# Side-chain recognition in a minibinder for 8-oxo-dGTP diphosphatase

The target is 8-oxo-dGTP diphosphatase from Eubacteriales.

Target sequence: MIEYWDIYDESKNKTGQLHQRGLELEDGQYHLVVAIWIRNKNNEILLTKRNPRKLWGDYWECTGGAVIAGEDSIIGAKREVFEEIGIEIIQESLKFLGTTMHKTWFTDTYLLEEDILLSNLKLQSEEVIDVKWVNFDEFNSMCMKDLIVPVVLEQFKHFRNEIFQK

Starting minibinder sequence: MKTLREKLIEALLKVIMSYADDKADDLDEDEREEIREAVRKIFQKTPVSDLYDEASDFYYNDDSSPFEKLLDRAEDNDDDDDDE

The two are predicted to dock like this:
């Protein structure tokens, strides 16, 4: 199935143009991605391990992906949570942390507070091969071992005080 | 510990070569190594910020369409390097 993205300008306004996923964006054109950090009541975040066949295979990441044409950011975040881990959430559960700007995309980062039993997750094995909760010390240890996808680590660094409770 | 540049190059090479293998069932070992080295030369000349952006876009896109453009650049750069 061909997936399309809305194109945004540098002020994060939709231009009205569509772009086919996978084709190169020109300078001044942006698409939108979402990153969702899921935190439980024990101040742990949910990480998923990428299938070895994907870019950054065997690295760990938060939930996320591209916002598709016709969606807004929150709807895309809700869909990505459902697609990647099988959880249906209400939009009010997502706390918007902020937007970061990159060469040809914006990332909207969200916090989702959910107490999830790992045995209840529906993982797509072609995408995700493992899942775990980690606290702050465990996350830092994983960073020191180069186990976190670099773009995910950069987003974490930008929002670290919001992702883990103080 | 590997540098960010090293991590980006290794990750991108792995995926691009997997794509090249999938597209050409009869790619022999010499042809494959020639492609790998040409792509590596492009990445070695590419600013780390551009490698990061490409890997980040690929991370979210999962579509291998941009790899054909990179492989074309690998062929063009080999010709340019040989002429100089």
């Amino acid at each position: 199935m061909i997936e399309y993205w809305d194109i945004y300008d540098e002020s994060k306004n939709k231009t009205g143009q569509l772009h086919q996923r996978g084709l190169e964006l020109e300078d001044g054109q942006y698409h939108l991605v979402v990153a969702i950090w899921i935190r439980n009541k024990n101040n742990e975040i949910l990480l998923t391990k990428r299938n070895p066949r994907k870019l950054w295979g065997d690295y760990w990441e938060c939930t996320g992906g591209a916002v598709i044409a016709g969606e807004d950011s929150i709807i895309g975040a809700k869909r990505e949570v459902f697609e990647e881990i099988g959880i249906e959430i209400i939009q009010e559960s997502l706390k918007f942390l902020g937007t970061t700007m990159h060469k040809t995309w914006f990332t909207d980062t969200y916090l989702l507070e959910e107490d999830i039993l790992l045995s209840n997750l529906k993982l797509q094995s072609e995408e995700v091969i493992d899942v775990k909760w980690v606290n702050f010390d465990e996350f830092n240890s994983m960073c020191m071992k180069d186990l976190i996808v670099p773009v995910v680590l950069e987003q974490f660094k930008h929002f670290r005080n919001e992702i883990f409770q103080k | 510990m590997k540098t960010l540049r090293e991590k980006l190059i290794e990750a991108l090479l792995k995926v691009i070569m997997s794509y090249a293998d999938d597209k050409a069932d009869d790619l022999d070992e010499d042809e494959r190594e020639e492609i790998r080295e040409a792509v590596r030369k492009i990445f070695q000349k590419t600013p780390v910020s551009d490698l990061y952006d490409e890997a980040s876009d690929f991370y979210y896109n999962d579509d291998s369409s941009p790899f054909e453009k990179l492989l074309d650049r690998a062929e063009d750069n080999d010709d340019d390097d040989d002429d100089e």

All structures and binding effects described here are computed predictions, and none has been measured.

## 1. L8A + Y52F + D62S

Predicted affinity decreases sharply. In the parent sequence, the best design so far, helix 1 rests Leu8 against target Trp56, helix 3 lays Tyr52 on target Val151 and Glu154, and loop residue Asp62 grazes target Arg21. The variant cannot be placed reliably. Shortening the leucine may leave a hydrophobic gap, but the swaps cannot be judged separately.

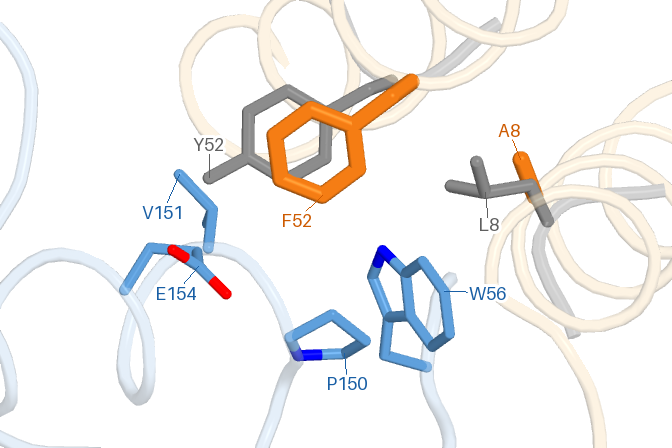
Y52F and L8A with target Trp56, Pro150, Val151 and Glu154; close-ups show old side chains in gray, new ones in orange and target residues in blue. In every panel, a dashed line is a polar contact in that particular model; a bond that most other predictions lack is treated as absent in the text.

## 2. A55I + Y59H

This pair decreases predicted affinity. On binder helix 3, Ala55 skims target Leu55 and Trp56, while Tyr59 lies against target Arg50, Val149 and Val151 and hydrogen-bonds to Glu61. No dependable binding arrangement emerges. Histidine may fall short of the tyrosine's partners, or isoleucine may crowd its site.

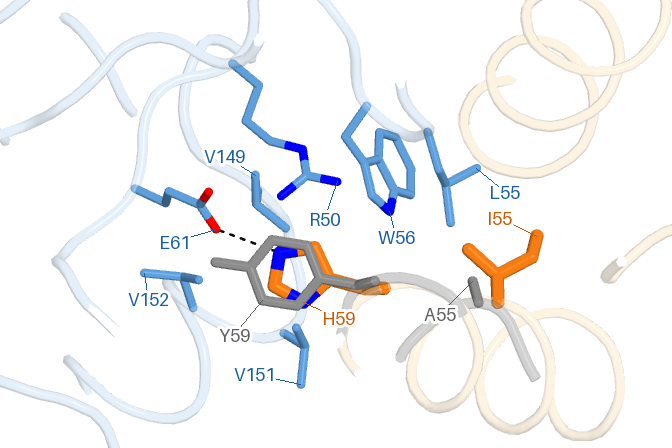
Y59H and A55I with target Arg50, Leu55, Trp56, Glu61 and Val151.

## 3. S56D + Y59W

Predicted affinity decreases, and the variant's placement is uncertain. Aspartate puts a charge where binder Ser56 met target Trp105. Tryptophan keeps binder position 59 aromatic but lacks the hydroxyl suited to target Glu61. Either could be costly.

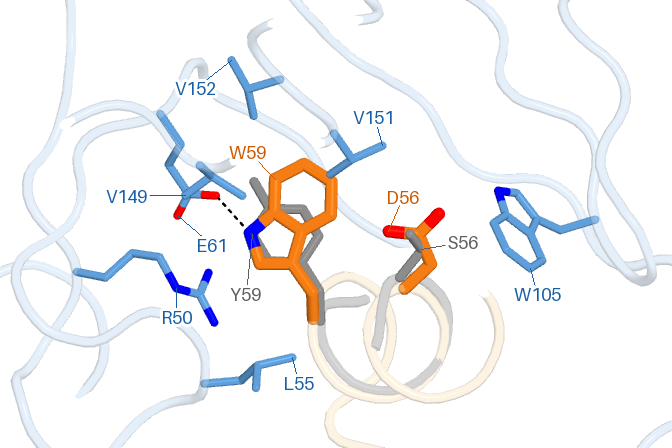
Y59W and S56D with target Arg50, Glu61, Trp105 and Val151.

## 4. K14E + F58Y + N61Q

The three swaps decrease predicted affinity. Originally, binder Lys14 hydrogen-bonds to the backbone of target Pro52, Phe58 touches target Leu55, and Asn61 meets target Trp5 and bonds to the Gly22 backbone. The new contacts cannot be established. Glutamate cannot donate lysine's hydrogen bond, and glutamine's extra length may misplace the amide.

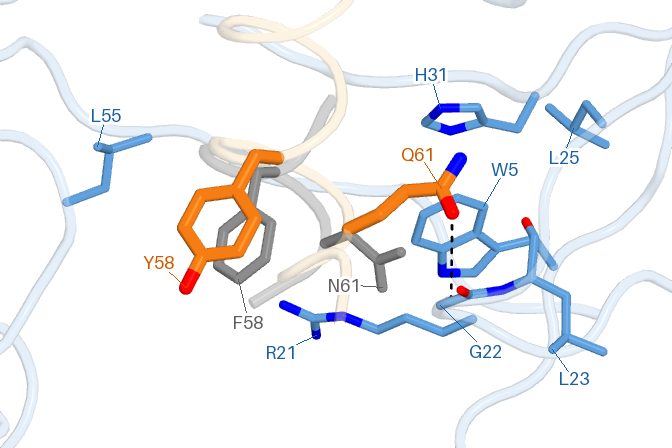
N61Q and F58Y with target Trp5, Gly22 and Leu55.

## 5. K7D + Y52E

A large decrease in predicted affinity follows. Binder Lys7 had leaned on target Trp56 and formed a salt bridge with Asp146, while binder Tyr52 covered target Val151 and Glu154. No trustworthy complex is obtained. Both swaps bring negative charge toward acidic target residues, so repulsion is plausible. The parent sequence remains the starting design.

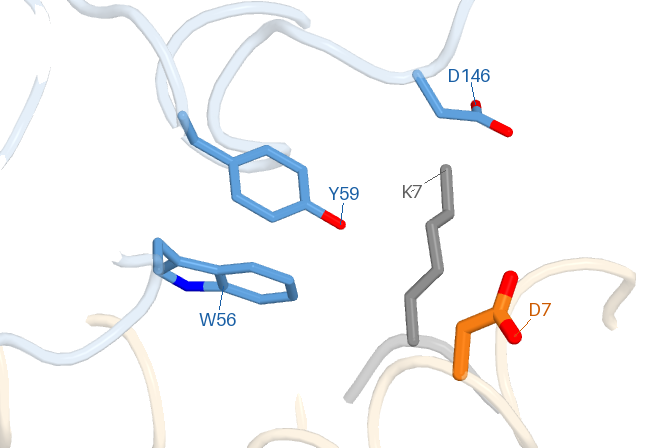
K7D, with the variant laid onto the earlier design's pose, beside target Trp56, Tyr59 and Asp146.

## 6. F58Y + N61S

Predicted affinity increases, and this variant becomes the parent sequence. Binder Tyr58 keeps the contact with target Leu55. Binder Ser61 stays against target Trp5, trading the bond to Gly22 for one from its own backbone to target Arg21, while binder Leu4 leaves target Pro150. The smaller serine may settle more comfortably here. Since variant 4 also carried F58Y, its loss probably came from K14E or N61Q.

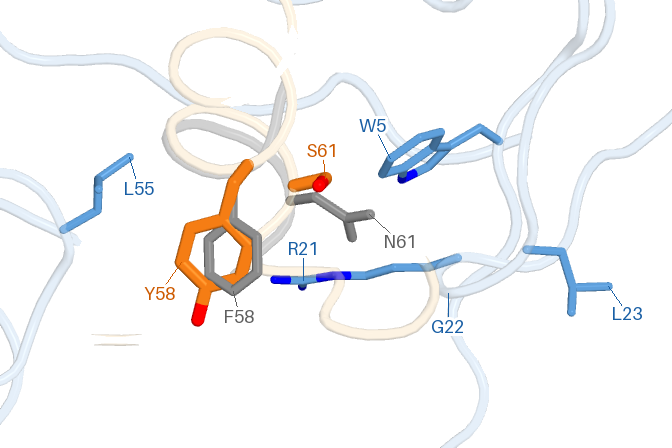
N61S and F58Y with target Trp5, Arg21, Gly22 and Leu55.

## 7. Y52L + D62Y

Here predicted affinity decreases steeply. Binder Leu52 hardly reaches target Val151, which the tyrosine covered. Binder Tyr62 only brushes target Arg21, where aspartate made a salt bridge in the parent sequence. The lost ring surface, the lost charge or the new loop bulk could each contribute.

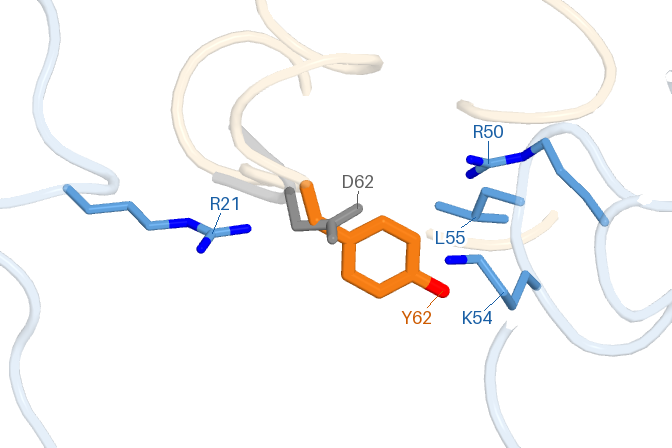
D62Y with target Arg21, Arg50, Lys54 and Leu55.

## 8. A11S + S61K

The result is a decrease in predicted affinity. On binder helix 1, Ser11 retains alanine's contact with target Trp56 and adds a hydrogen bond to its backbone. Binder Lys61 keeps serine's contacts and bonds to the backbone of target Leu23. Elsewhere, binder Tyr52 gains target Glu154 and binder Tyr60 loses target Val151. The extra bonds may not repay the cost of stripping water from polar groups.

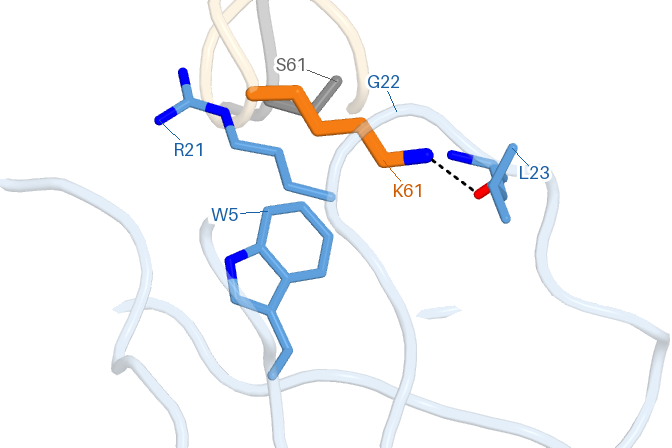
S61K with target Trp5, Arg21, Gly22 and Leu23.

## 9. M1H + Y52W

Predicted affinity increases, and both swaps are carried forward. Binder Met1 only skimmed target Asp146, and His1 has no persistent partner. Binder Trp52, however, spans target Pro150, Val151 and Glu154, where tyrosine engaged just Val151 in the parent sequence. The broader ring is the likelier contributor, although it is not tested alone.

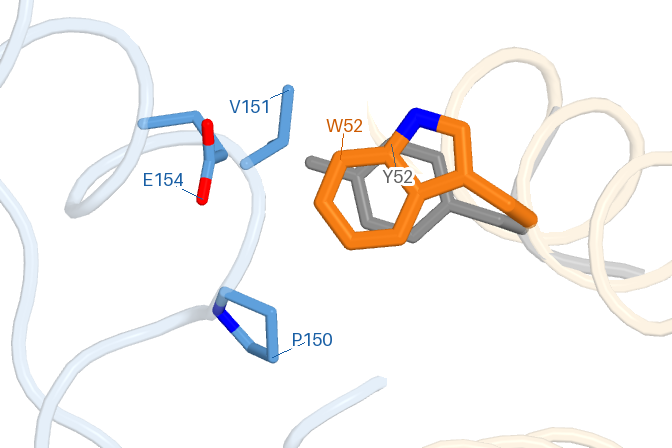
Y52W with target Pro150, Val151 and Glu154.

## 10. S56A + Y60E

Together these decrease predicted affinity. Binder Ala56 meets target Trp105 as serine did. Binder Glu60 keeps tyrosine's contacts with target Val33 and Trp105 and adds a backbone hydrogen bond to His31, but gives up Val151. Binder Asp53 and Tyr59 also lose packing against target Lys103 and Glu61, respectively. These losses may outweigh the new bond in this setting.

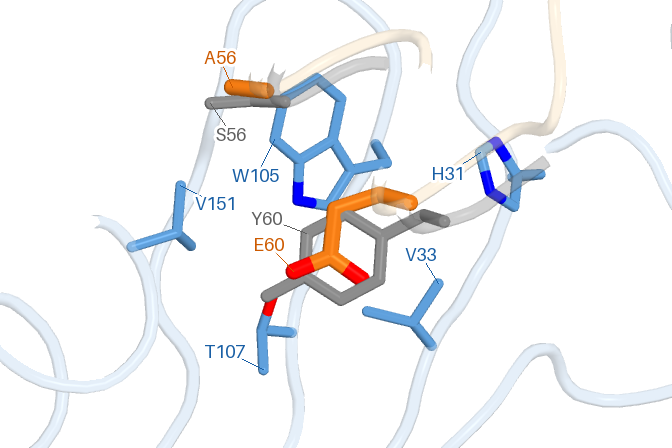
Y60E and S56A with target His31, Val33, Trp105 and Val151.

## 11. D62G + L70I

Predicted affinity is essentially unchanged, so the parent sequence stays. Glycine removes binder Asp62's salt bridges with target Arg21 and Lys54, while position 70, on binder helix 4, makes no lasting contact either way. Binder Lys14 gains a bond to the backbone of target Lys54. The bridges appear dispensable or compensated, making lost charge a weaker explanation for variant 7.

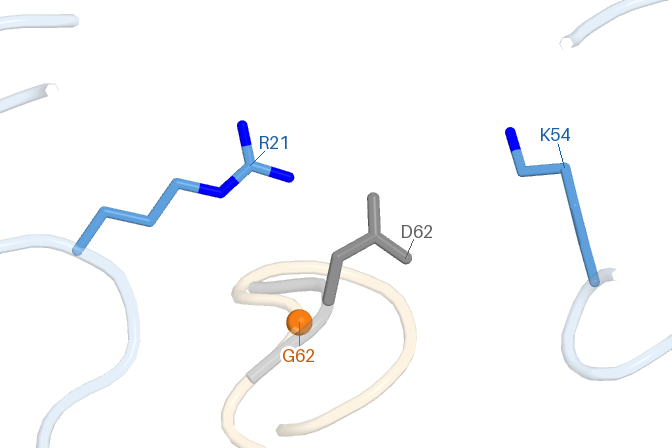
D62G with target Arg21 and Lys54.

## 12. K7R + Y60E + D63N + S65A

An increase in predicted affinity makes this the new parent sequence. Binder Arg7 preserves lysine's contact with target Trp56 and its salt bridge with Asp146, and binder Glu60 behaves as in variant 10. Binder Asn63 and Ala65 both rest on target Glu24, whereas their predecessors engaged Gly22. Binder Ser61 moves its backbone bond from target Arg21 to Gly22. Binder Lys69 loses its bridge to target Glu24, and binder Tyr59 its packing on target Glu61.

Removing a negative charge near target Glu24 may help, but no swap is isolated. Y60E is evidently tolerated in this company.

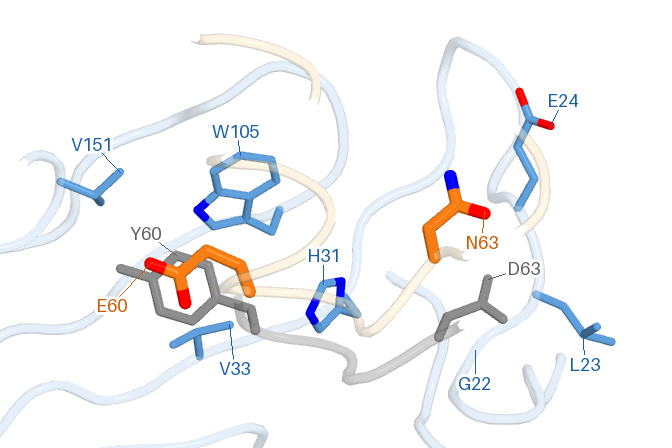
Y60E and D63N with target Gly22, Glu24, His31, Val33 and Trp105.

## 13. A55L + D57Q + D62N + K69N

Predicted affinity decreases greatly. Binder Leu55 presses on target Leu55, which alanine only grazed. Binder Gln57 remains marginal to target Thr104 and Trp105, Asn62 forfeits the salt bridge with target Arg21, and Asn69 just brushes target Glu24. Binder Tyr59 regains packing on target Glu61, but binder Ser61 and Asn63 lose their holds on target Gly22 and Glu24. The larger leucine may displace helix 3, though four simultaneous swaps leave the cause open.

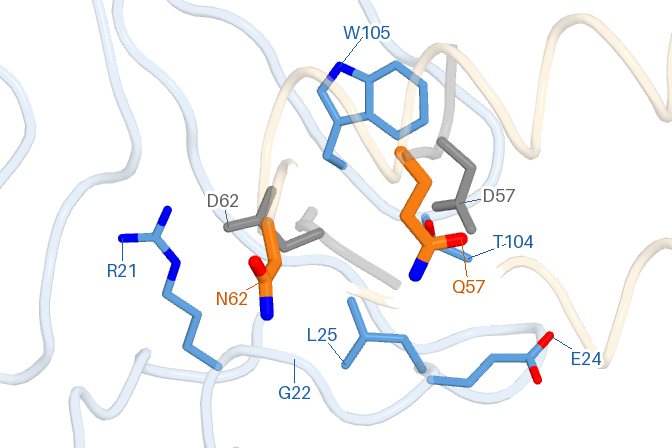
D57Q and D62N with target Arg21, Gly22, Thr104 and Trp105.

## 14. V15S + A55S

With these swaps, predicted affinity decreases. On binder helix 1, Val15 sat against target Leu55, whereas Ser15 merely skims Lys54 and Leu55. Binder Ser55 stays at the fringe of target Leu55 and also brushes Trp56. Two new hydroxyls probably suit this hydrophobic patch poorly.

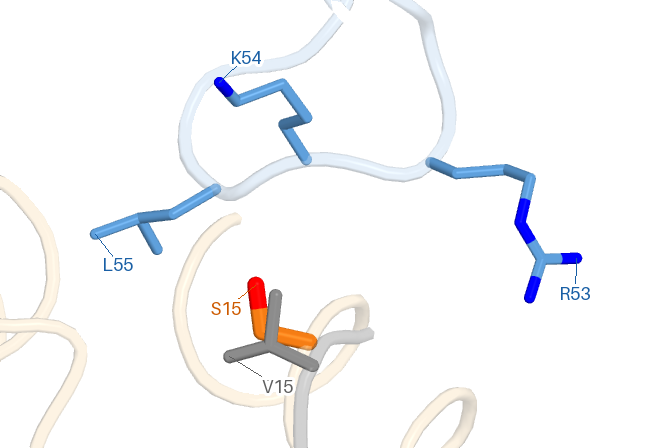
V15S with target Arg53, Lys54 and Leu55.

## 15. H1N + A11I

This variant brings a large decrease in predicted affinity. In the current parent sequence, binder His1 hydrogen-bonds to target Asp146 and binder Ala11 fits against target Trp56. The variant has no reliable bound position. Isoleucine may be too bulky for alanine's niche, though losing the histidine bond could also matter.

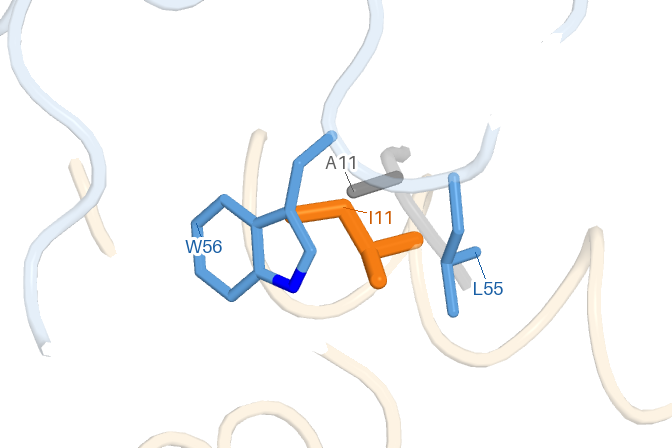
A11I with target Leu55 and Trp56.

## 16. V15S + S18I

Predicted affinity holds about level, and neither swap is kept. Binder Ser15 again loosens the contact with target Leu55. Further along helix 1, Ile18 reaches target Arg53 where serine had no steady partner, and binder Asp22 gains a salt bridge to that arginine. Either these gains offset V15S, or V15S costs little and A55S drove the loss in variant 14.

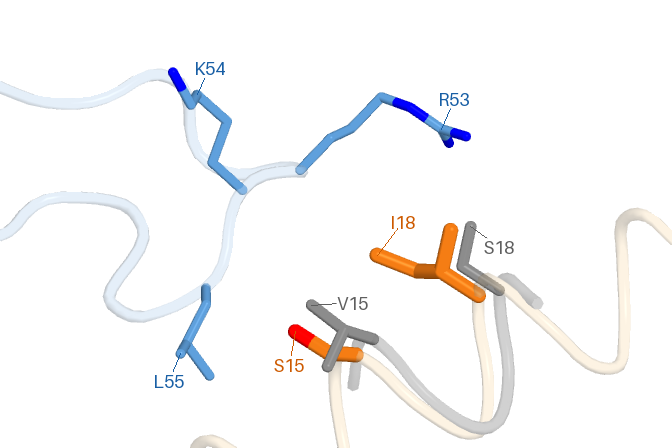
V15S and S18I with target Arg53, Lys54 and Leu55.

## 17. E54I + S56A + E75F

Predicted affinity increases, and all three swaps are retained. Binder Ala56 replaces serine against target Trp105. Binder positions 54 and 75, on helices 3 and 4, have no sustained target contact before or after, and binder Ser61 loses its backbone bond to target Gly22. The contacts do not explain the gain. Alanine's helix preference or better packing within the binder may contribute.

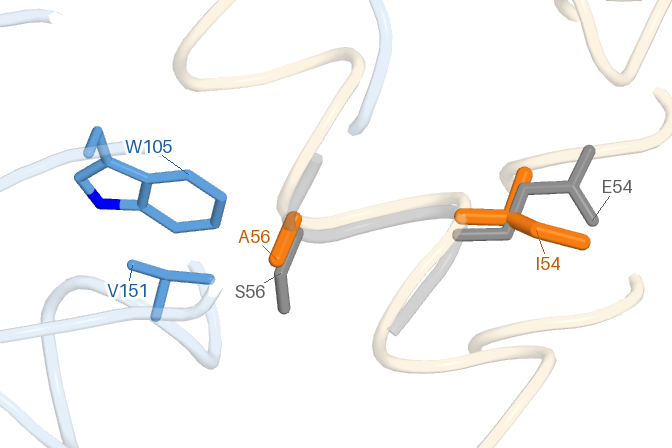
S56A and E54I with target Trp105 and Val151.

## What the target wants from a binder

Variant 17 is the best overall, with a confidently modelled interface and a large increase in predicted affinity over the start. It combines the swaps of variants 6, 9, 12 and 17.

Final minibinder sequence: HKTLRERLIEALLKVIMSYADDKADDLDEDEREEIREAVRKIFQKTPVSDLWDIAADYYESDNSAPFEKLLDRAFDNDDDDDDE

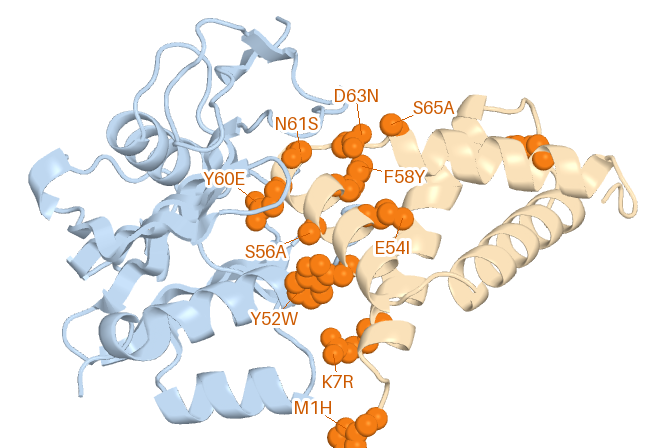
The whole final complex, with the target in pale blue, the binder in pale orange and side chains that differ from the start as orange spheres.

The predictions favor close nonpolar cover of target Leu55 and Trp56, supplied by binder Leu8, Ala11, Val15 and Tyr58. Beside this patch, they favor a positive residue at binder position 7 facing target Asp146, and Lys14 bonding to the backbone of target Pro52.

On binder helix 3, they favor a broad ring, Trp52, over target Pro150, Val151 and Glu154, and Tyr59 against target Arg50, Val149, Val151 and Val152, hydrogen-bonded to Glu61. Small side chains suit binder position 56, against target Trp105, and position 61, where serine finally meets target Trp5 and bonds to His31. Neutral binder Asn63 and Ala65 accompany improvement near target Glu24. Binder Glu60 is acceptable against target Val33 and Trp105 in some combinations, and binder Asp62's bridge to target Arg21 appears optional.

The predictions argue against acidic residues at binder positions 7 and 52, replacing Tyr59, long side chains at 61, and anything larger than alanine at 11 or 55. Because every variant combines swaps, these preferences remain inferences.